Minibinder variants against a bacterial glutamyl-tRNA amidotransferase

The starting design is a 94-residue minibinder that lays its first helix across a mostly helical surface of a bacterial glutamyl-tRNA amidotransferase.

Target sequence: MALISDIKKDLKQAMLDKKDLVRDTIRMFLSEVQRFEIDNKKEVDDAKALQIINKMIKQRNDSISQFRDGGRDDLADKEEQEVQILSKYKPEQLSEVEVKSKVQEAIQETGASSIQDIGKVMGVLKSSLAGSADMGMVSKIVKEELS

Starting design: SRARRIEAKVLIKELIHYLNRLRIVAYKLKDEDINSETFNELVAAFKEIMGHLDEAIGKVKALNMPEFNPQVNRLVRQISEAKKSSEELIKALS

Co-folded model of the target and the binder:
């Protein structure tokens, strides 16, 4: 697995560089991978590794919002730093301009002409974007293009 | 009340935050090259983390909000499992 191998390489580098937070964040990820592999008796491939990373980021973003609302900036800041570390391993994120271009391509590909076609367009985009864009932003842009 | 609901949600997230750190302690205790200085640091971290968890559990239970009981009970079970794993490793390495 190329992704997990790269992440394990970064763990070794973080240990050599004494970057404790990077080390600990990666160890949390690898612990989740190990749990999944034991529970499912199956190796984690790159797609599953990205799903685990995205789940970890989503859980942390939700916690960050809650901690800030509750005045716990100390915990929010720590979770935010972990999100930054994990986000390194996501595919490079498309800009709004690039997403808009992909949306226009998907509209042409599906023949979509109205908001009633949004499901067809979103289905194509989910596959073609493969985690490279926030699907909430993508949905907003699709709605704007079809209105 | 709305204030109690917000407090419960924050405490639940705090439980998750420290549970994640407790699992790291357990993971590190399994390291084959652990030296006595690192072991002592991990034991100190374990005790500090458990202090935060016990306090947050007490606070969320004191709110007496049954709608959160399933989530709190699940987290308490997960915390107990991670605590037990760490204690067994600490005892074996002592």

At one end of the interface, binder Lys9 and Lys13 rest against target Gln66, with Lys13 also reaching target Ser63 and Phe67, and binder Glu14 pairs with target Arg72. In the middle, binder His17 hydrogen bonds to target Glu79, and binder Arg21 forms salt bridges with target Glu79 and Glu82. At the other end, binder Ile24, Tyr27 and Lys28 meet target Met28, Ser31 and Arg27, respectively. All structures and effects described here are computed predictions that have not been verified by measurement.

The first variant changes lysine 13 to phenylalanine, histidine 17 to aspartate, asparagine 20 to methionine and tyrosine 27 to serine, and its predicted binding to the target is far lower than that of the start. The model cannot place it reliably, so there are no new contacts to interpret. A bulky ring at position 13 or a negative charge facing target Glu79 could be responsible, but the mutations cannot be separated. The start remains the working design, the best so far and the base for the next variant.

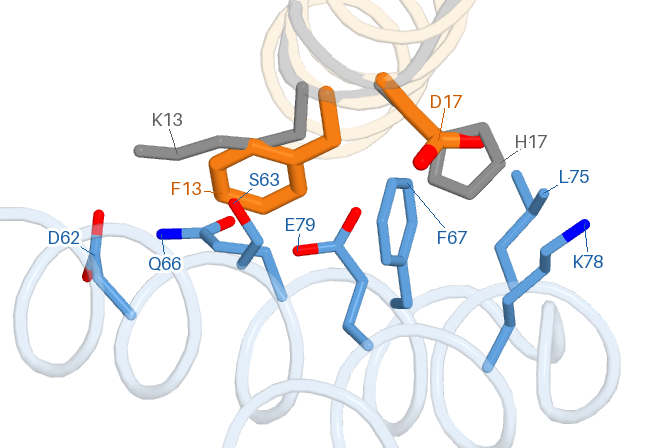
Lysine 13 to phenylalanine and histidine 17 to aspartate, laid onto the starting pose, with old side chains in gray, new ones in orange and target residues, including Phe67 and Glu79, in blue. In every panel, a dashed line is a polar contact in that particular model; a bond that most other predictions lack is treated as absent in the text.

The effect of lysine 13 to alanine on predicted binding is strongly positive. Ala13 gives up the lysine's contact with target Gln66 but still sits against target Ser63 and Phe67. Nearby, binder Glu14 gains contact with target Phe67, and binder Ile16 and Asn20 engage target Gln59, the latter through a hydrogen bond, although binder His17 loses some packing against target Glu79. A lone methyl group probably lets the helix settle against the target where a long side chain holds it off. Ala13 enters the working design.

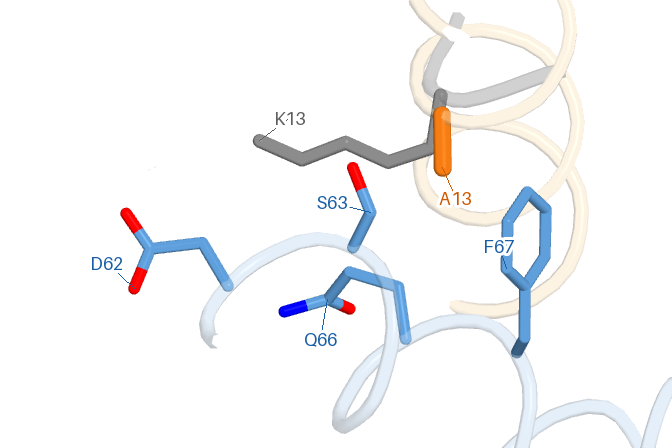
Lysine 13 to alanine, beside target Ser63, Gln66 and Phe67.

With alanine 13 to isoleucine, the complex is predicted to bind far less tightly than the working design. Ile13 reaches target Gln66 as well as Ser63 and Phe67, and binder Arg21 picks up target Met28. However, binder Lys9, Glu14 and Ile16 come away from target Gln66, Phe67 and Gln59, respectively. The branched side chain seems to act as a wedge, touching more of the target at the expense of its neighbours. Since isoleucine is uncharged, size is the likely drawback it shares with lysine. Ala13 stays.

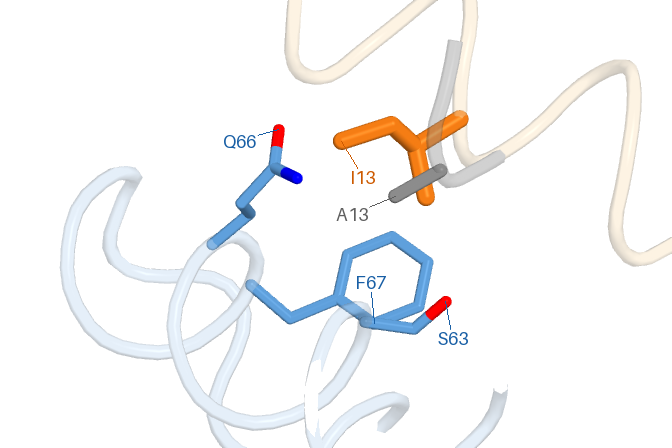
Alanine 13 to isoleucine, with target Ser63, Gln66 and Phe67.

The arginine 21 to tyrosine variant is expected to gain affinity for the target. Arg21 forms salt bridges with target Glu79 and Glu82, but also lies close to the positive charge of target Arg60. Tyr21 instead lies against target Asp24, Met28 and Lys78 and hydrogen bonds to Glu82. Binder Val10, Asn20 and Ile24 gain contacts too, while binder Glu14 leaves target Phe67 and binder Lys28 loses a salt bridge to target Asp24. A neutral ring with a polar tip plausibly suits this patch of mixed charge, covering surface without repulsion. Tyr21 is carried forward.

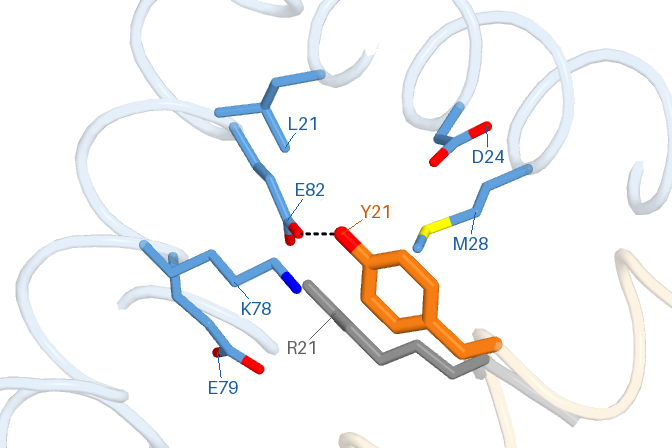
Arginine 21 to tyrosine, among target Asp24, Met28, Lys78, Glu79 and Glu82.

The model estimates that isoleucine 24 to asparagine leaves binding about the same. Asn24 keeps the isoleucine's contacts with target Arg27 and Met28 but drops target Asp24, and binder Asn20 slips off target Met28. This partly polar site appears to accept either a hydrocarbon or an amide of similar size. The working design keeps Ile24.

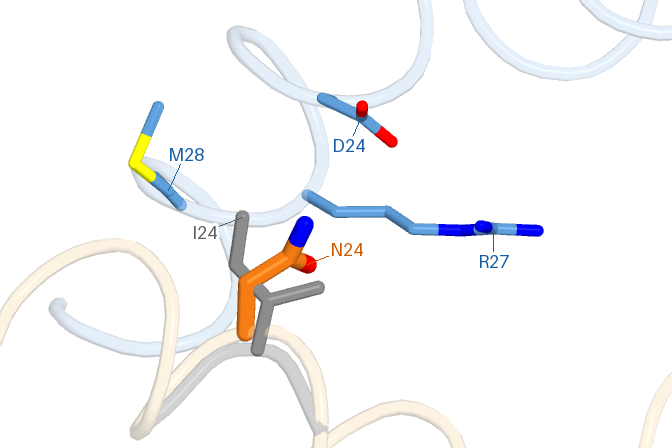
Isoleucine 24 to asparagine, facing target Asp24, Arg27 and Met28.

Under tyrosine 18 to phenylalanine, predicted binding is preserved. Tyr18 only grazes target Leu75, and Phe18 makes no consistent contact, so the hydroxyl group probably contributes little to the interface. The mutation is not carried forward.

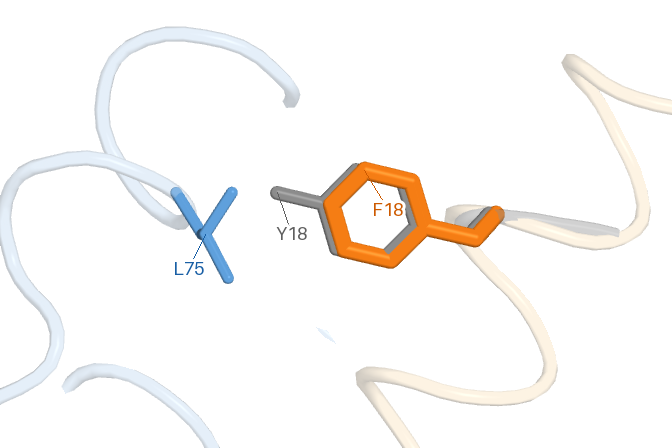
Tyrosine 18 to phenylalanine, shown with target Leu75.

For the combination of glutamate 14 to methionine, alanine 26 to glutamate, tyrosine 27 to phenylalanine and lysine 28 to threonine, computed binding is higher. Position 14 trades a salt bridge with target Arg72 and contact with Leu75 for a methionine lying against target Phe67, and sulfur-containing side chains often pair well with aromatic rings. Phe27 covers target Leu30, Ser31 and Gln34, just as the tyrosine does in the working design. Thr28 only brushes target Arg27, and removes a positive charge from beside that arginine. Position 26 stays clear of the target with either residue. Hydrophobic packing and reduced repulsion are both plausible reasons, though no single mutation can be credited. All four join the working design.

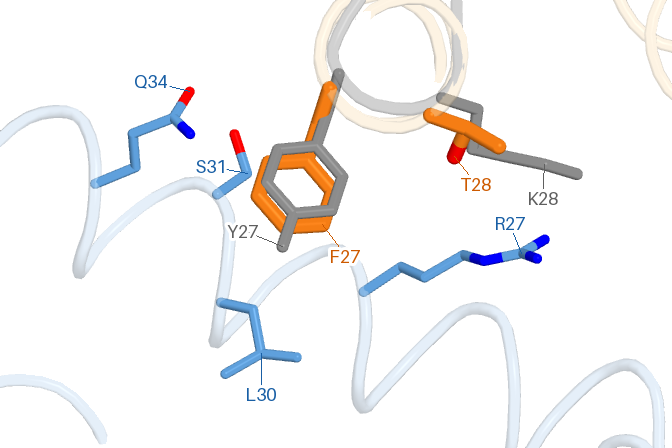
Tyrosine 27 to phenylalanine and lysine 28 to threonine, with target Arg27, Leu30, Ser31 and Gln34.

The joint effect of lysine 9 to glycine, isoleucine 16 to methionine, arginine 23 to tryptophan and phenylalanine 27 to arginine on modelled binding is negative. Gly9 nearly loses target Gln66, Met16 leaves target Gln59 and just skims Ser63, and binder Asn20 loses its hydrogen bond to target Gln59. Binder Arg27 retains only target Ser31 from the patch that phenylalanine covers. Trp23 touches target Arg35 without the former repulsion, and a new salt bridge links binder Glu32 to target Arg27, but these evidently do not compensate. Thinner packing may explain the loss, and glycine could also weaken the helix. None of these mutations is kept.

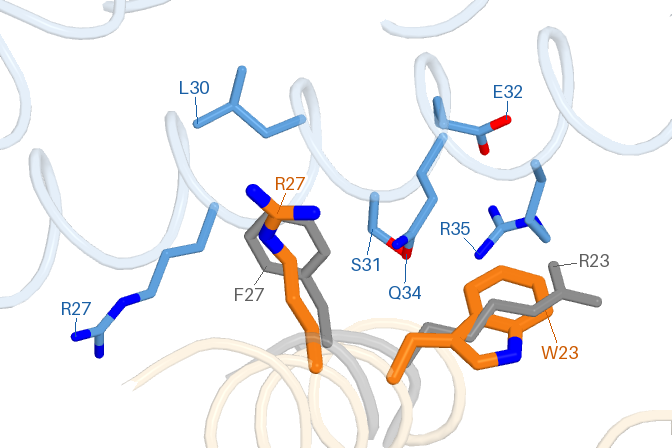
Phenylalanine 27 to arginine and arginine 23 to tryptophan, near target Leu30, Ser31, Gln34 and Arg35.

With valine 10 to alanine, methionine 14 to serine, isoleucine 16 to valine and histidine 17 to asparagine, the complex is expected to bind less tightly than the working design. Ser14 and Val16 still meet target Phe67 and Gln59, respectively, and binder Ile6 gains target Asp69. Ala10, however, has only a faint hold on target Gly70, and Asn17 loses the histidine's hydrogen bond to target Glu79 and its close fit against target Leu75. Every replacement is smaller, so the interface may simply be less well filled. The working design is unchanged.

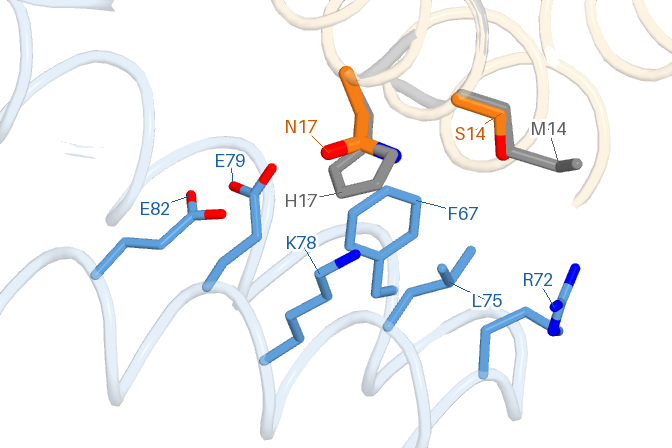
Histidine 17 to asparagine and methionine 14 to serine, with target Phe67, Arg72, Leu75 and Glu79.

The variant combining isoleucine 16 to tyrosine, histidine 17 to arginine, asparagine 20 to phenylalanine and threonine 28 to valine is predicted to lose affinity. Arg17 forms salt bridges with target Glu79 and Glu82, but leaves target Leu75 and presses against the like-charged target Lys78. Meanwhile, binder Tyr21 loses its contact with that lysine and its hydrogen bond to target Glu82, which suggests that the arginine competes for the same partners. Phe20 touches target Met28 and Gln59 but cannot supply the asparagine's hydrogen bond. Tyr16 stays on target Gln59, and Val28 moves closer to target Arg27. The loss cannot be assigned to one mutation, and the set is dropped.

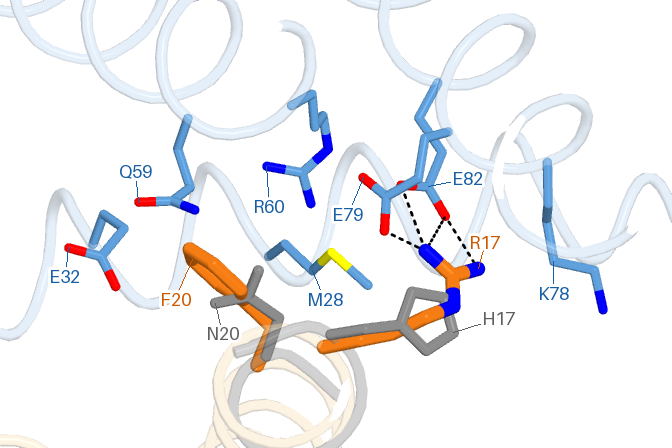
Histidine 17 to arginine and asparagine 20 to phenylalanine, among target Met28, Gln59, Lys78, Glu79 and Glu82.

The model estimates that histidine 17 to asparagine, on its own, diminishes binding. His17 leans on target Leu75 and Glu79 and hydrogen bonds to the latter, whereas Asn17 scarcely reaches the glutamate. Binder Met14 gains target Leu75, and binder Val10 loses target Gly70. Asparagine can donate a hydrogen bond but appears too short to do so here. This mutation could therefore account for at least part of the loss in the earlier set that includes it. His17 stays.

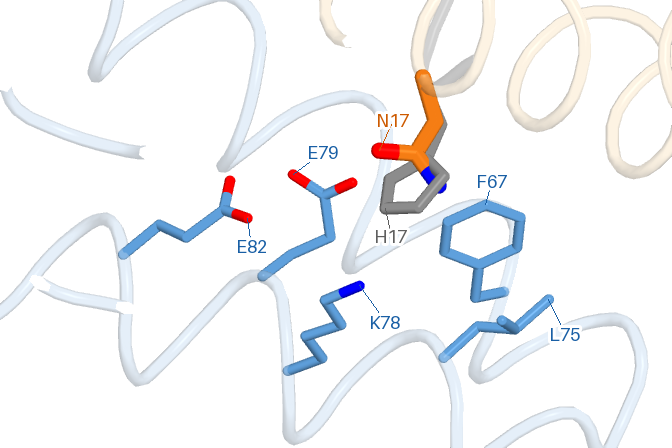
Histidine 17 to asparagine, beside target Leu75, Lys78 and Glu79.

Under lysine 30 to aspartate, computed binding is essentially preserved. Lys30 makes only glancing contact with target Gln34, and Asp30 has no lasting partner on the target. The position is probably too peripheral for even a charge reversal to matter. The working design retains Lys30.

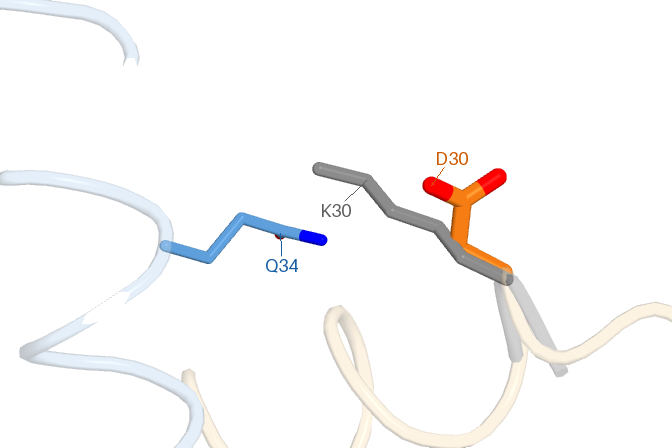
Lysine 30 to aspartate, shown with target Gln34.

For isoleucine 16 to valine, predicted binding is steady. Both side chains rest on target Gln59, so the extra carbon of isoleucine seems dispensable. This also makes Val16 an unlikely cause of the loss in the earlier set of smaller side chains. Ile16 remains.

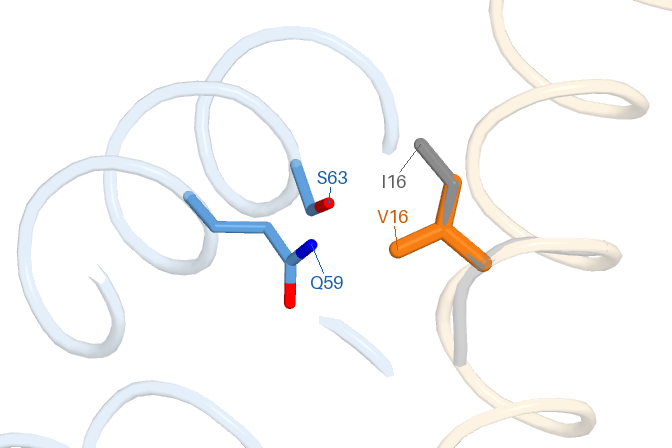
Isoleucine 16 to valine, next to target Gln59 and Ser63.

The modelled effect of asparagine 20 to glutamine on binding is neutral. Gln20 stays against target Met28, while its hydrogen bond goes to target Arg60 instead of Gln59. The longer amide apparently exchanges one polar partner for another of similar value. Asn20 is kept.

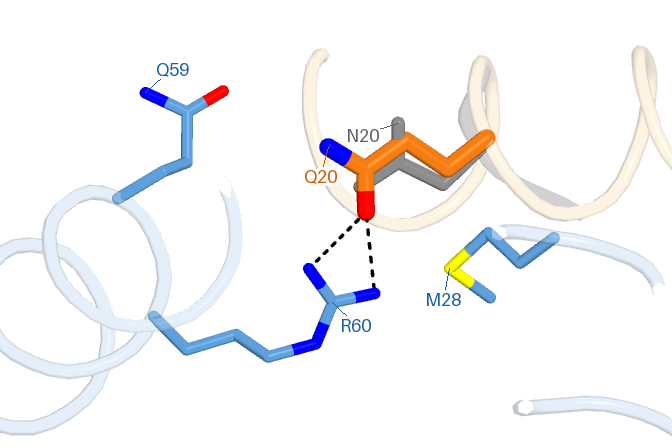
Asparagine 20 to glutamine, with target Met28, Gln59 and Arg60.

With lysine 9 to glutamine, the complex is predicted to bind about as tightly as the working design. Either residue lies along target Gln66, which suggests that this contact does not need a positive charge. Lys9 stays in place.

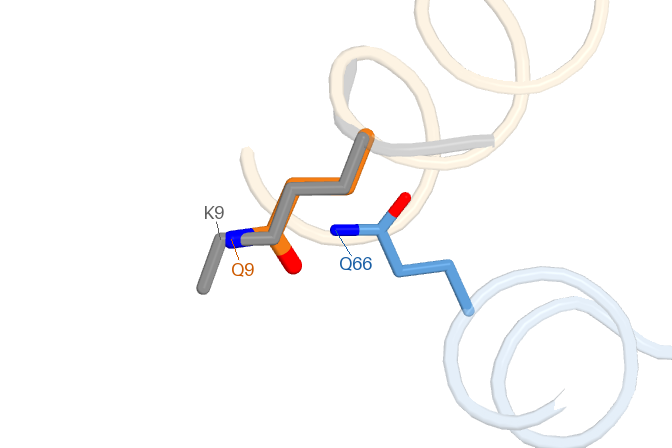
Lysine 9 to glutamine, alongside target Gln66.

The best design overall carries Ala13, Met14, Tyr21, Glu26, Phe27 and Thr28. Its predicted binding is far better than that of the start, and its interface is modelled with confidence.

Final design: SRARRIEAKVLIAMLIHYLNYLRIVEFTLKDEDINSETFNELVAAFKEIMGHLDEAIGKVKALNMPEFNPQVNRLVRQISEAKKSSEELIKALS

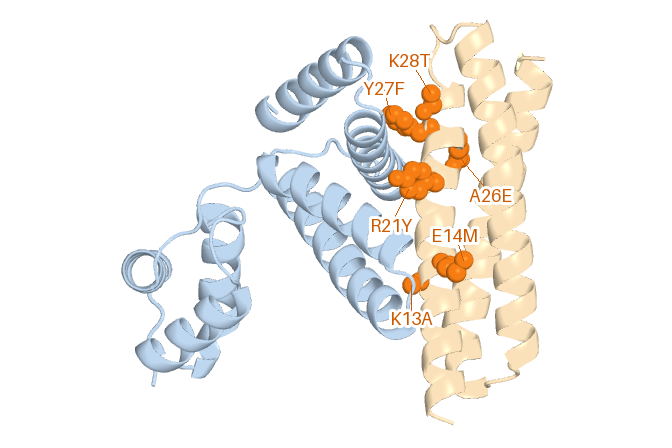
The whole final complex, with the target in pale blue, the binder in pale orange and side chains that differ from the start as orange spheres.

For this target, the predictions favor a helix with a very small side chain at position 13, where it passes target Ser63 and Phe67. In the middle they favor rings that both pack and hydrogen bond: binder His17 against target Leu75 and Glu79, and binder Tyr21 against target Met28 and Lys78 with a bond to Glu82. A branched hydrophobic residue at binder position 16 and an amide at 20 serve the area around target Gln59 and Met28. Methionine at 14, an aromatic ring at 27 and an uncharged residue at 28 also appear to suit the binder, although that evidence comes from combined mutations. Binder positions 9, 18, 24 and 30 tolerate the single substitutions tried. The predictions argue against bulk at 13 and a shorter side chain at 17, and they suggest avoiding positive charges beside the target's arginines and lysines, even where a salt bridge is within reach.